# A nanobody interface on an archaeal cupin domain

The nanobody (VHH) described here covers a patch of strands and loops on a cupin type-2 domain-containing protein from Archaea. Two adjacent prolines, a pair of isoleucines and a valine supply nonpolar surface, with a glycine-rich turn and several charged side chains close by. All structures and outcomes below come from computation, and binding has not been measured.

Target sequence: MLGMIVKHLSEVVPERDGDFTRWYLSRADRGHSLAVRYVELTGIVPPHTHDVEETIFYIEGKGLARVGGKEVRVKPGTMVVVPPGTVHSSIREGLEPLRYLAIFVGSPDL

Starting binder sequence: EVQLVESGGGLVQPGRSLTLSCAASGFTFDPLFEGWYRQAPGKQRELVAAIYKDKTSYIDSVRGRFTISRDNAKNSIYLQMNSLRPEDTALYYCARNEYDENTGKAYWYWGQGTQVTVSS

Predicted structure:
């Protein structure tokens, strides 16, 4: 099975950065096309952009996401695609952290 | 052109309080984000508190001590800082992000900063 990646969240040391806790599951820098992160958000994602497309799949919590000029309410099972270069932000609305999978086509850190 | 002006900084003893104000003028669009950042000497600028609509967020080290608020009539945000500690010493910046529907882009605006020094 060439190129298979298998990871469980318990095997990954998360990185905290303010309101974010990120589990880096895959990186787009070793022959893989996607960067994949599990994210726990306890507050507000400030407006930002990346040069790569991002797909967000929400697993737990409730929030409000803004992509460009559009707002959308997010809940478990919601999927949002953020086109390359598009400003986006989000807010946790409930008492529980907003938990989601963030998938990038390419590296968002470049 | 958006201009942000901070005020309310100063020198205070530990345990005391300060209120920072940030008045915005010249705006053309509704903000996506308004917040307070701080930068201590030799450190990177960090988000301290943010407000979007009726939601607020704080870093853990200030949660329960600092409160961000907005007065829409004055187009101003505030940071109430209680139980100040020496580690809160920093230059405090007001920040605002506006989305321009005509260009599809967002723009960041920053104030010049107001110094907060907490020392015995």
């Amino acid at each position: 099975m060439l190129g298979m990646i298998v990871k469980h969240l318990s095997e990954v040391v998360p990185e905290r950065d303010g309101d974010f806790t990120r589990w880096y599951l895959s990186r787009a820098d070793r022959g893989h096309s996607l960067a994949v992160r599990y994210v726990e958000l306890t507050g507000i994602v400030p407006p930002h952009t990346h040069d790569v497309e991002e797909t967000i799949f929400y697993i737990e919590g409730k929030g409000l996401a803004r992509v460009g000029g559009k707002e959308v309410r997010v809940k478990p099972g919601t999927m949002v695609v953020v086109p390359p270069g598009t400003v986006h932000s989000s807010i946790r609305e409930g008492l529980e952290p907003l938990r989601y999978l963030a998938i990038f086509v390419g590296s968002p850190d470049l | 052109e958006v201009q942000l002006v901070e005020s309310g900084g100063g020198l205070v003893q530990p345990g005391r309080s300060l209120t920072l104000s940030c008045a915005a003028s010249g705006f053309t669009f509704d903000p996506l984000f308004e917040g307070w950042y701080r930068q201590a000497p030799g450190k990177q600028r960090e988000l301290v508190a943010a407000i979007y609509k009726d939601k607020t967020s704080y870093i853990d080290s200030v949660r329960g001590r600092f409160t961000i608020s907005r007065d829409n009539a004055k187009n101003s945000i505030y940071l109430q800082m209680n139980s100040l500690r020496p580690e809160d010493t920093a230059l405090y910046y007001c920040a605002r992000n506006e989305y321009d529907e005509n260009t599809g882009k967002a723009y960041w605006y920053w104030g010049q900063g107001t110094q907060v020094t907490v020392s015995s």

Numbering is sequential along each chain and follows no antibody scheme. Each variant is made from, and compared with, the reference: the highest-ranked design up to that point. All mutations are in the binder.

In the starting model, binder F33, N97 and W108 gather around the target loop carrying P46 and P47. In CDR2, Y52 and K55 lie against target I91, K53 pairs with target E71, and S57 hydrogen bonds to target D19. CDR3 extends toward target G68, G69 and V87.

## CDR3 and its neighbouring loops

Y99E leaves predicted affinity about where it was. The tyrosine lies across target G68, G69 and V87 and hydrogen bonds to the G69 backbone. Glutamate gives these up for a salt bridge with target R66, while binder K53 ends up near that same positive charge. The gains and losses plausibly cancel, and the starting design remains the reference.

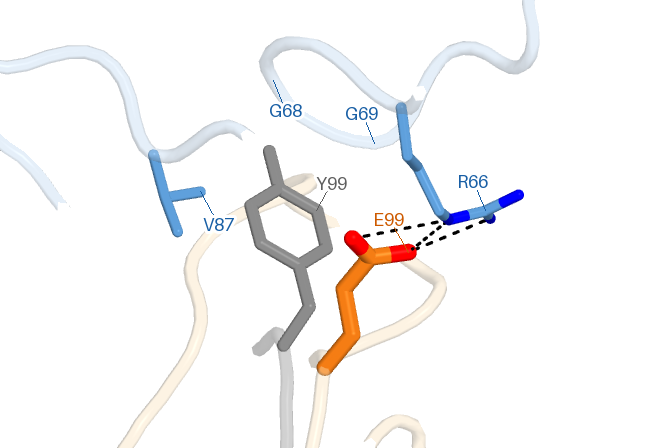
Y99E beside target R66, G68, G69 and V87, with the old side chain in gray, the new one in orange and target residues in blue. Throughout, dashed lines are the polar contacts of just the one model drawn; the text counts only contacts that most of the models share.

N97W is predicted to destabilize the complex greatly. The asparagine rests against target P47, whereas the tryptophan variant cannot be placed reliably on the target. A likely reading is that the space beside the proline is too small for an indole ring.

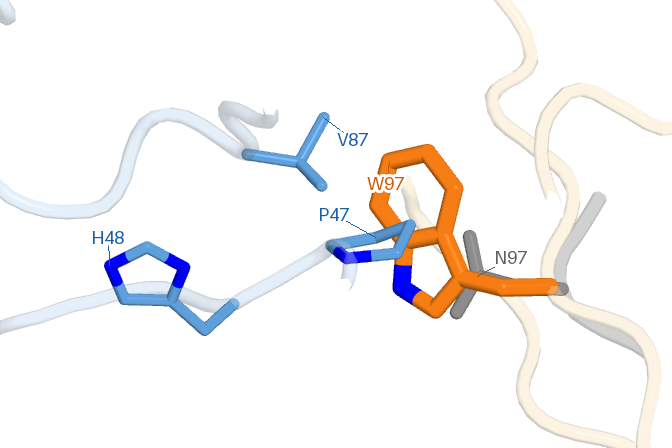
N97W laid onto the reference pose, with target P47, H48 and V87.

F33Y/Y52V/S57Y ranks far lower. In the reference, binder F33 covers target P46 and P47, binder Y52 meets target I91, and binder S57 contacts target D19 and I44. The mutations add a hydroxyl at the first site, remove a ring at the second and add one at the third. No dependable binding mode results, and the loss cannot be assigned to any one change.

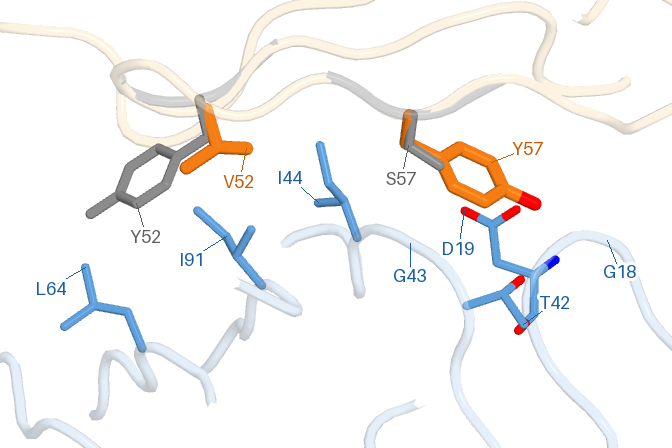
S57Y and Y52V overlaid on the reference pose, near target D19, I44, L64 and I91.

A106D is favored by the calculation. Both alanine and aspartate touch target V87, so the contacts at this CDR3 position do not explain the gain. The variant becomes the reference, and D106 is carried forward.

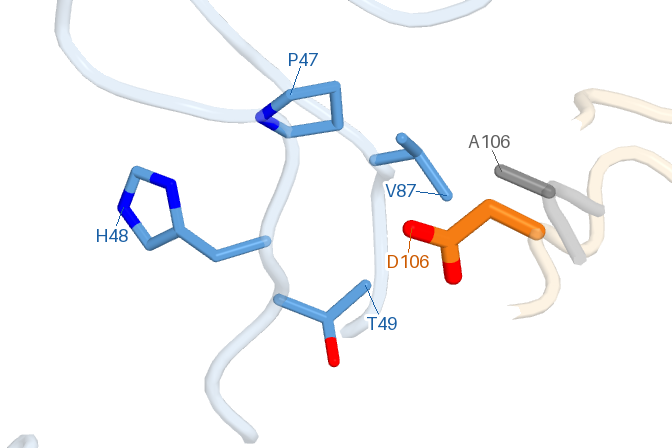
A106D with target P47, H48, T49 and V87.

With L32H/Y99E/G104R, predicted affinity is higher. In CDR1, L32 leans on target P47 and R66, while histidine holds no lasting contact. Binder E99 stays against target G69 and V87, as the tyrosine did, and forms a salt bridge with R66 and a hydrogen bond to the G69 backbone. Binder R104 reaches target G68, where the glycine only grazed V87. Elsewhere, binder Y52 exchanges its hydrogen bond to target S89 for bonds to R66 and E71, and target P46 gains contact with binder L47 while losing it with W108.

A better-connected polar network around target R66 may account for the gain. However, Y99E alone was neutral in the starting design, so no single mutation can take the credit. All three pass into the new reference.

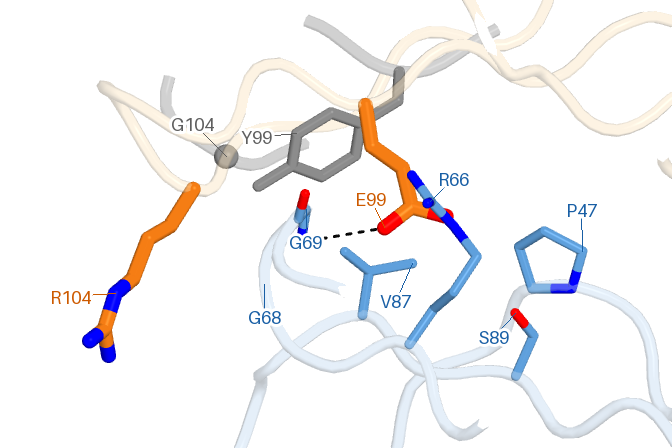
Y99E and G104R among target P47, R66, G68, G69, V87 and S89.

E101R is strongly disfavored. The CDR3 glutamate sits against target G69, but the arginine finds no stable partner. Binder E99 also loses its packing against G69, and new contacts from binder H32 to target R66 and from binder A50 to target I44 do not compensate. Reversing the charge may unsettle a loop that faces a region carrying target R66 and K70.

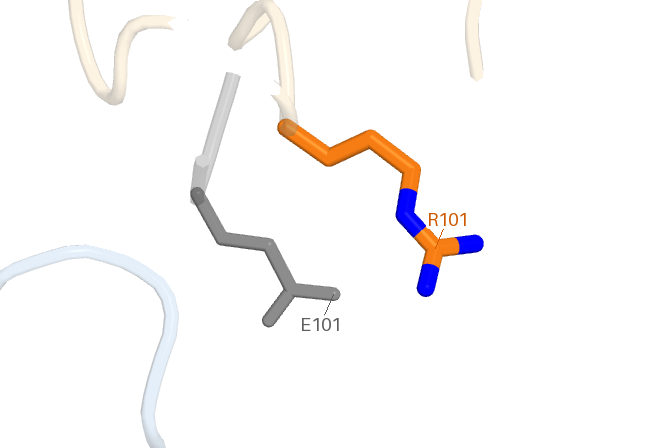
E101R with the reference binder laid onto the variant's pose, and no target residue near enough to draw.

F33W/Y58H/E101T ranks far below the reference. Before the change, binder F33 spans target I44, P46 and P47, the backbone of binder Y58 hydrogen bonds to target D19, and binder E101 touches target G69. Afterward, the binder's position is uncertain. Tryptophan could crowd the prolines and threonine removes a negative charge, but these effects are not separated here.

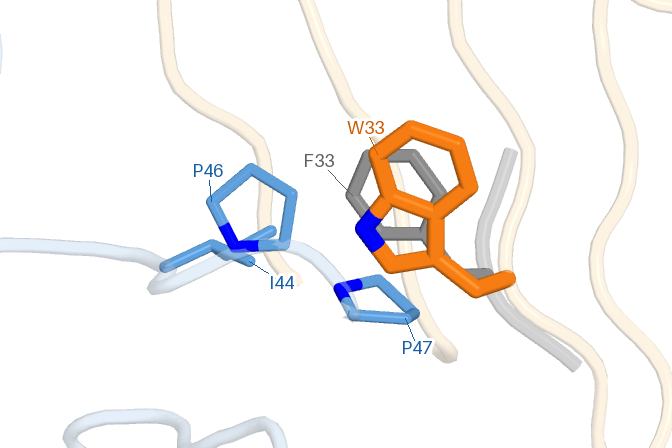
F33W next to target I44, P46 and P47.

N97D lowers predicted affinity sharply. The asparagine's contact with target P47 gives way to a model with no trustworthy placement. Aspartate is nearly the same size, so bulk is an unlikely cause; burying a charge or losing the amide's hydrogen bond donor is more plausible. Together with N97W, this suggests that the position needs a side chain both compact and neutral.

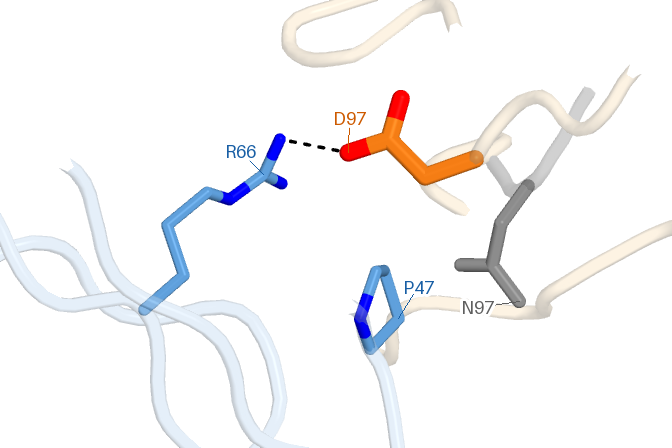
N97D with target P47 and R66.

## CDR2 and the surface around target I44 and I91

K55V is predicted to stabilize the complex. The lysine runs along target I91 and E93, while valine keeps I91 and settles against G43 and I44. A short side chain seems to fit this spot between the isoleucines better than a long, flexible, charged one. V55 joins the reference.

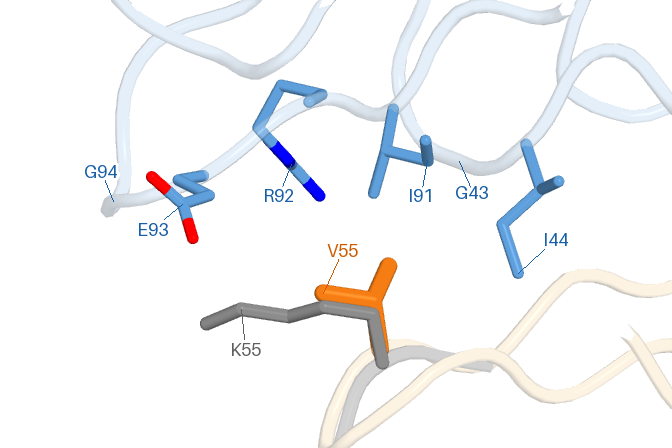
K55V amid target G43, I44, I91, R92, E93 and G94.

The calculation heavily disfavors F33D/I51K/D106M. In the reference, binder F33 lies over target I44, P46 and P47, binder I51 only brushes I44, and binder D106 touches target V87. The variant has no well-defined bound arrangement. Replacing an aromatic ring with a carboxylate on nonpolar surface is probably costly, and lysine at 51 might disturb the nanobody's own packing, although neither is tested alone.

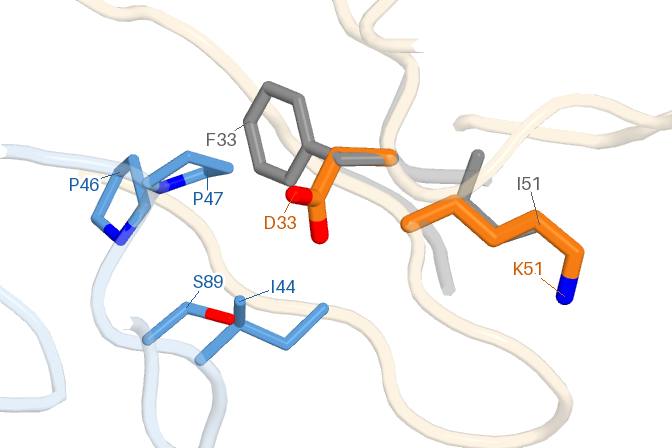
F33D and I51K superposed on the reference pose, with target I44, P46, P47 and S89.

Y52T ranks much lower. Tyrosine lays its ring against target R66 and I91 and hydrogen bonds to R66 and E71, whereas threonine retains only I91. Binder H32 picks up a contact with target R66, but binder S57 draws away from target G43, and binder E99 loses its packing with target G69 and V87. Threonine also has a hydroxyl, yet it appears too short to deliver it to the charged pair.

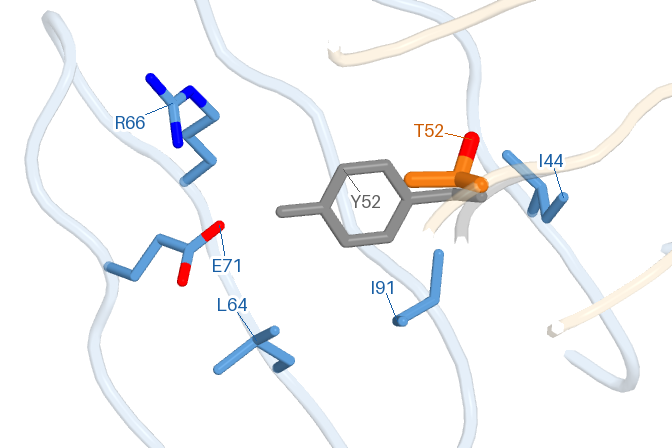
Y52T facing target I44, L64, R66, E71 and I91.

For V55W, predicted affinity is far lower. Tryptophan keeps target I91 and reaches L64 and E93, but abandons the valine's contacts with G43 and I44. The large ring presumably cannot fit where valine sits, so its extra nonpolar surface brings no benefit.

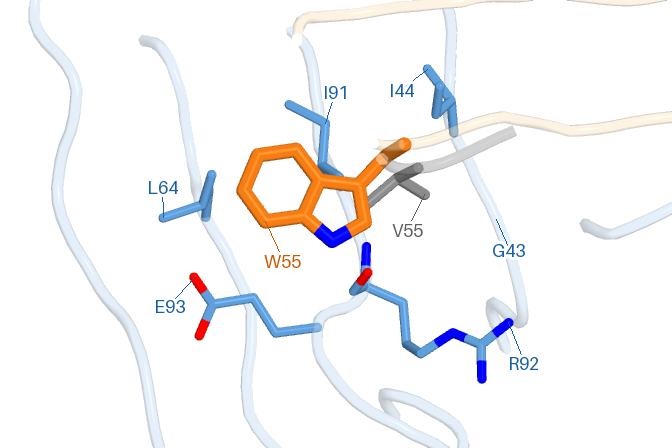
V55W with target G43, I44, L64, I91, R92 and E93.

V55S ranks about level with the reference. Serine stays against target I44, lets go of G43 and I91, and hydrogen bonds to the backbone of target R92. Binder Y52 also gains contact with target L64. Since serine matches valine while lysine and tryptophan rank below it, small size seems to matter more here than hydrophobicity. The reference keeps V55.

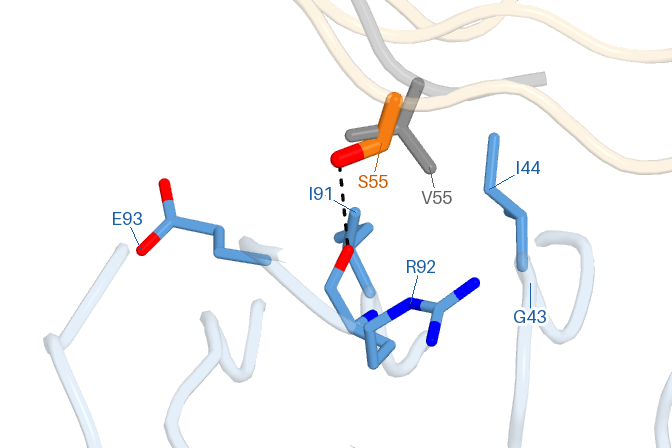
V55S beside target G43, I44, I91, R92 and E93.

## CDR2 opposite target R66 and E71

Y52P is predicted to destabilize the complex severely. Proline can reproduce neither the tyrosine's hydrogen bonds to target R66 and E71 nor its broad face against I91, and the calculation settles on no clear orientation for the binder. Proline's restricted backbone may also distort CDR2.

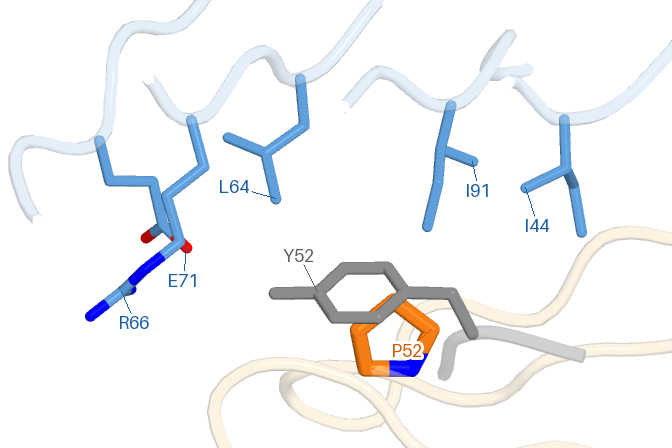
Y52P with target I44, L64, R66, E71 and I91.

K53L falls far down the ranking. The lysine's salt bridge with target E71 is replaced by a nonpolar contact with target I91. Nearby, binder Y52 loses its hydrogen bond to target R66, and binder S57 loses both its contact with target G43 and its bond to the I44 backbone. The charge pair may therefore help hold the rest of CDR2 in register.

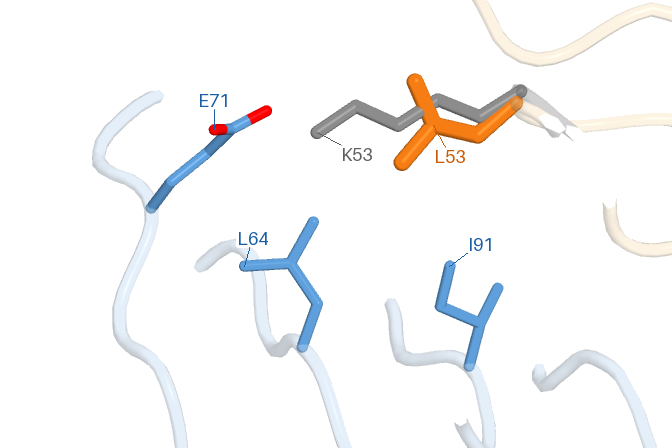
K53L near target L64, E71 and I91.

Y52W is disfavored by a wide margin. The indole spreads over target I44, R66, S89, S90 and I91 but makes neither of the tyrosine's hydrogen bonds to R66 and E71. Binder H32 gains contact with target R66, while the bonds from binder S57 to the target I44 backbone and from the binder Y58 backbone to target D19 disappear. Broader contact apparently does not repay the loss of well-aligned polar interactions.

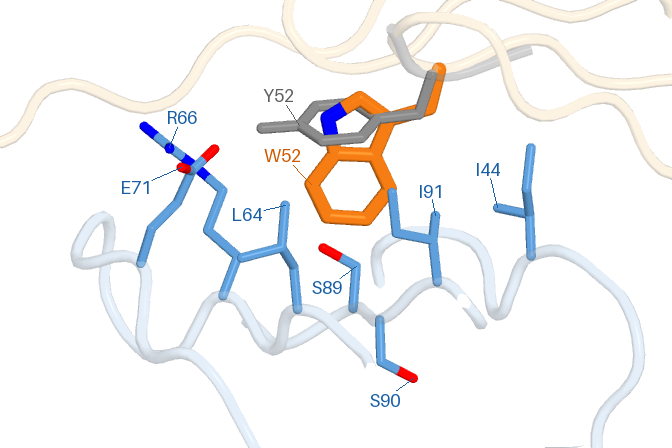
Y52W among target I44, L64, R66, E71, S89, S90 and I91.

Y52L/S57N/D106V has much lower predicted affinity. Binder L52 touches target L64, R66 and I91 without the tyrosine's hydrogen bonds. Binder N57 bonds to the target R92 backbone in place of D19 and I44, and binder V106 stays on target V87. The whole nanobody shifts, bringing its H32 against target P47, R66 and S89. In the process, binder V55 leaves target I44, and target D19 loses its hydrogen bond with binder Y58 and its salt bridge with binder R63. Losing these polar anchors is a plausible cause, though the share of each mutation is unknown.

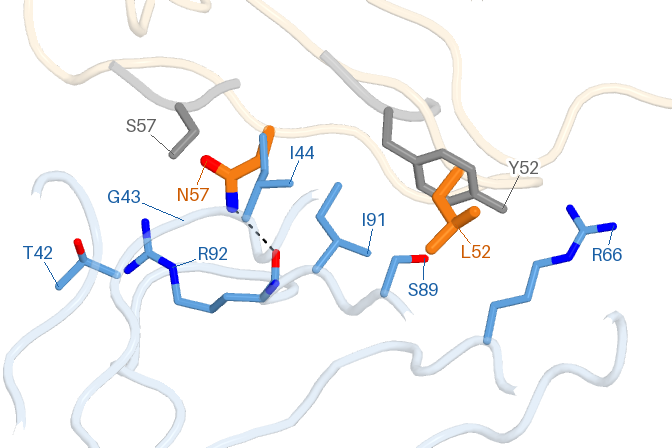
Y52L and S57N with target T42, G43, I44, R66, S89, I91 and R92.

Y52R/Y58F/E99R is predicted to be strongly destabilizing. In the reference, binder Y52 and E99 both engage target R66, and the variant yields no credible bound geometry. Putting arginine at both positions would be expected to repel that residue. Binder Y58 bonds to target D19 through its backbone, which phenylalanine could in principle preserve, but the three effects are not isolated.

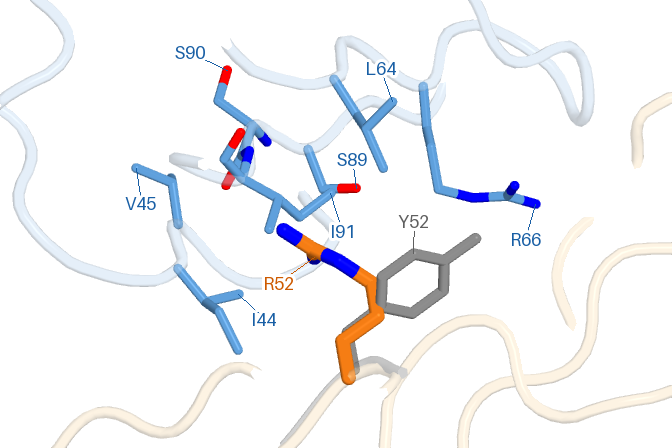
Y52R laid onto the reference pose, near target I44, L64, R66, S89 and I91.

## The whole interface

The highest-ranked design carries L32H/K55V/Y99E/G104R/A106D. It ranks far above the starting design, and its interface is predicted with confidence.

Final binder sequence: EVQLVESGGGLVQPGRSLTLSCAASGFTFDPHFEGWYRQAPGKQRELVAAIYKDVTSYIDSVRGRFTISRDNAKNSIYLQMNSLRPEDTALYYCARNEEDENTRKDYWYWGQGTQVTVSS

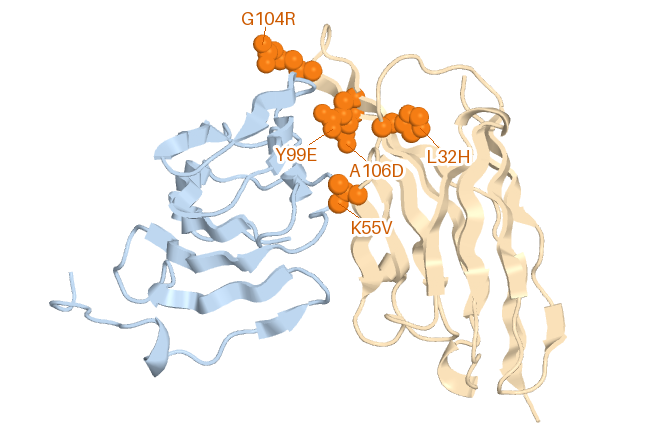
The complete final complex, with the target in pale blue, the binder in pale orange and side chains that differ from the start as orange spheres.

The predictions favor a binder that covers the target's nonpolar patch with closely fitting side chains and gives the nearby charges polar partners. In CDR2, this means tyrosine at 52, which combines a ring against target I91 with hydrogen bonds to R66 and E71, and lysine at 53 to pair with target E71. Position 55 prefers something small, with valine and serine about equal. Binder S57, R63 and the Y58 backbone hold target D19 in the model, although none is varied alone.

At the target's proline loop, the calculation favors a compact, neutral asparagine at binder position 97, accompanied by the rings of F33 and W108. Support for phenylalanine at 33 comes only from combined mutations, and W108 is untested. Acidic residues suit CDR3: E101 ranks far above arginine, D106 ranks above alanine, and E99 pairs with target R66, although it shows a gain only together with H32 and R104.

The changes to avoid, according to these predictions, are bulk at binder positions 55 and 97, a negative charge at 97, a positive charge at 101, and replacements at 52 or 53 that trade polar bonds with target R66 and E71 for nonpolar contact alone.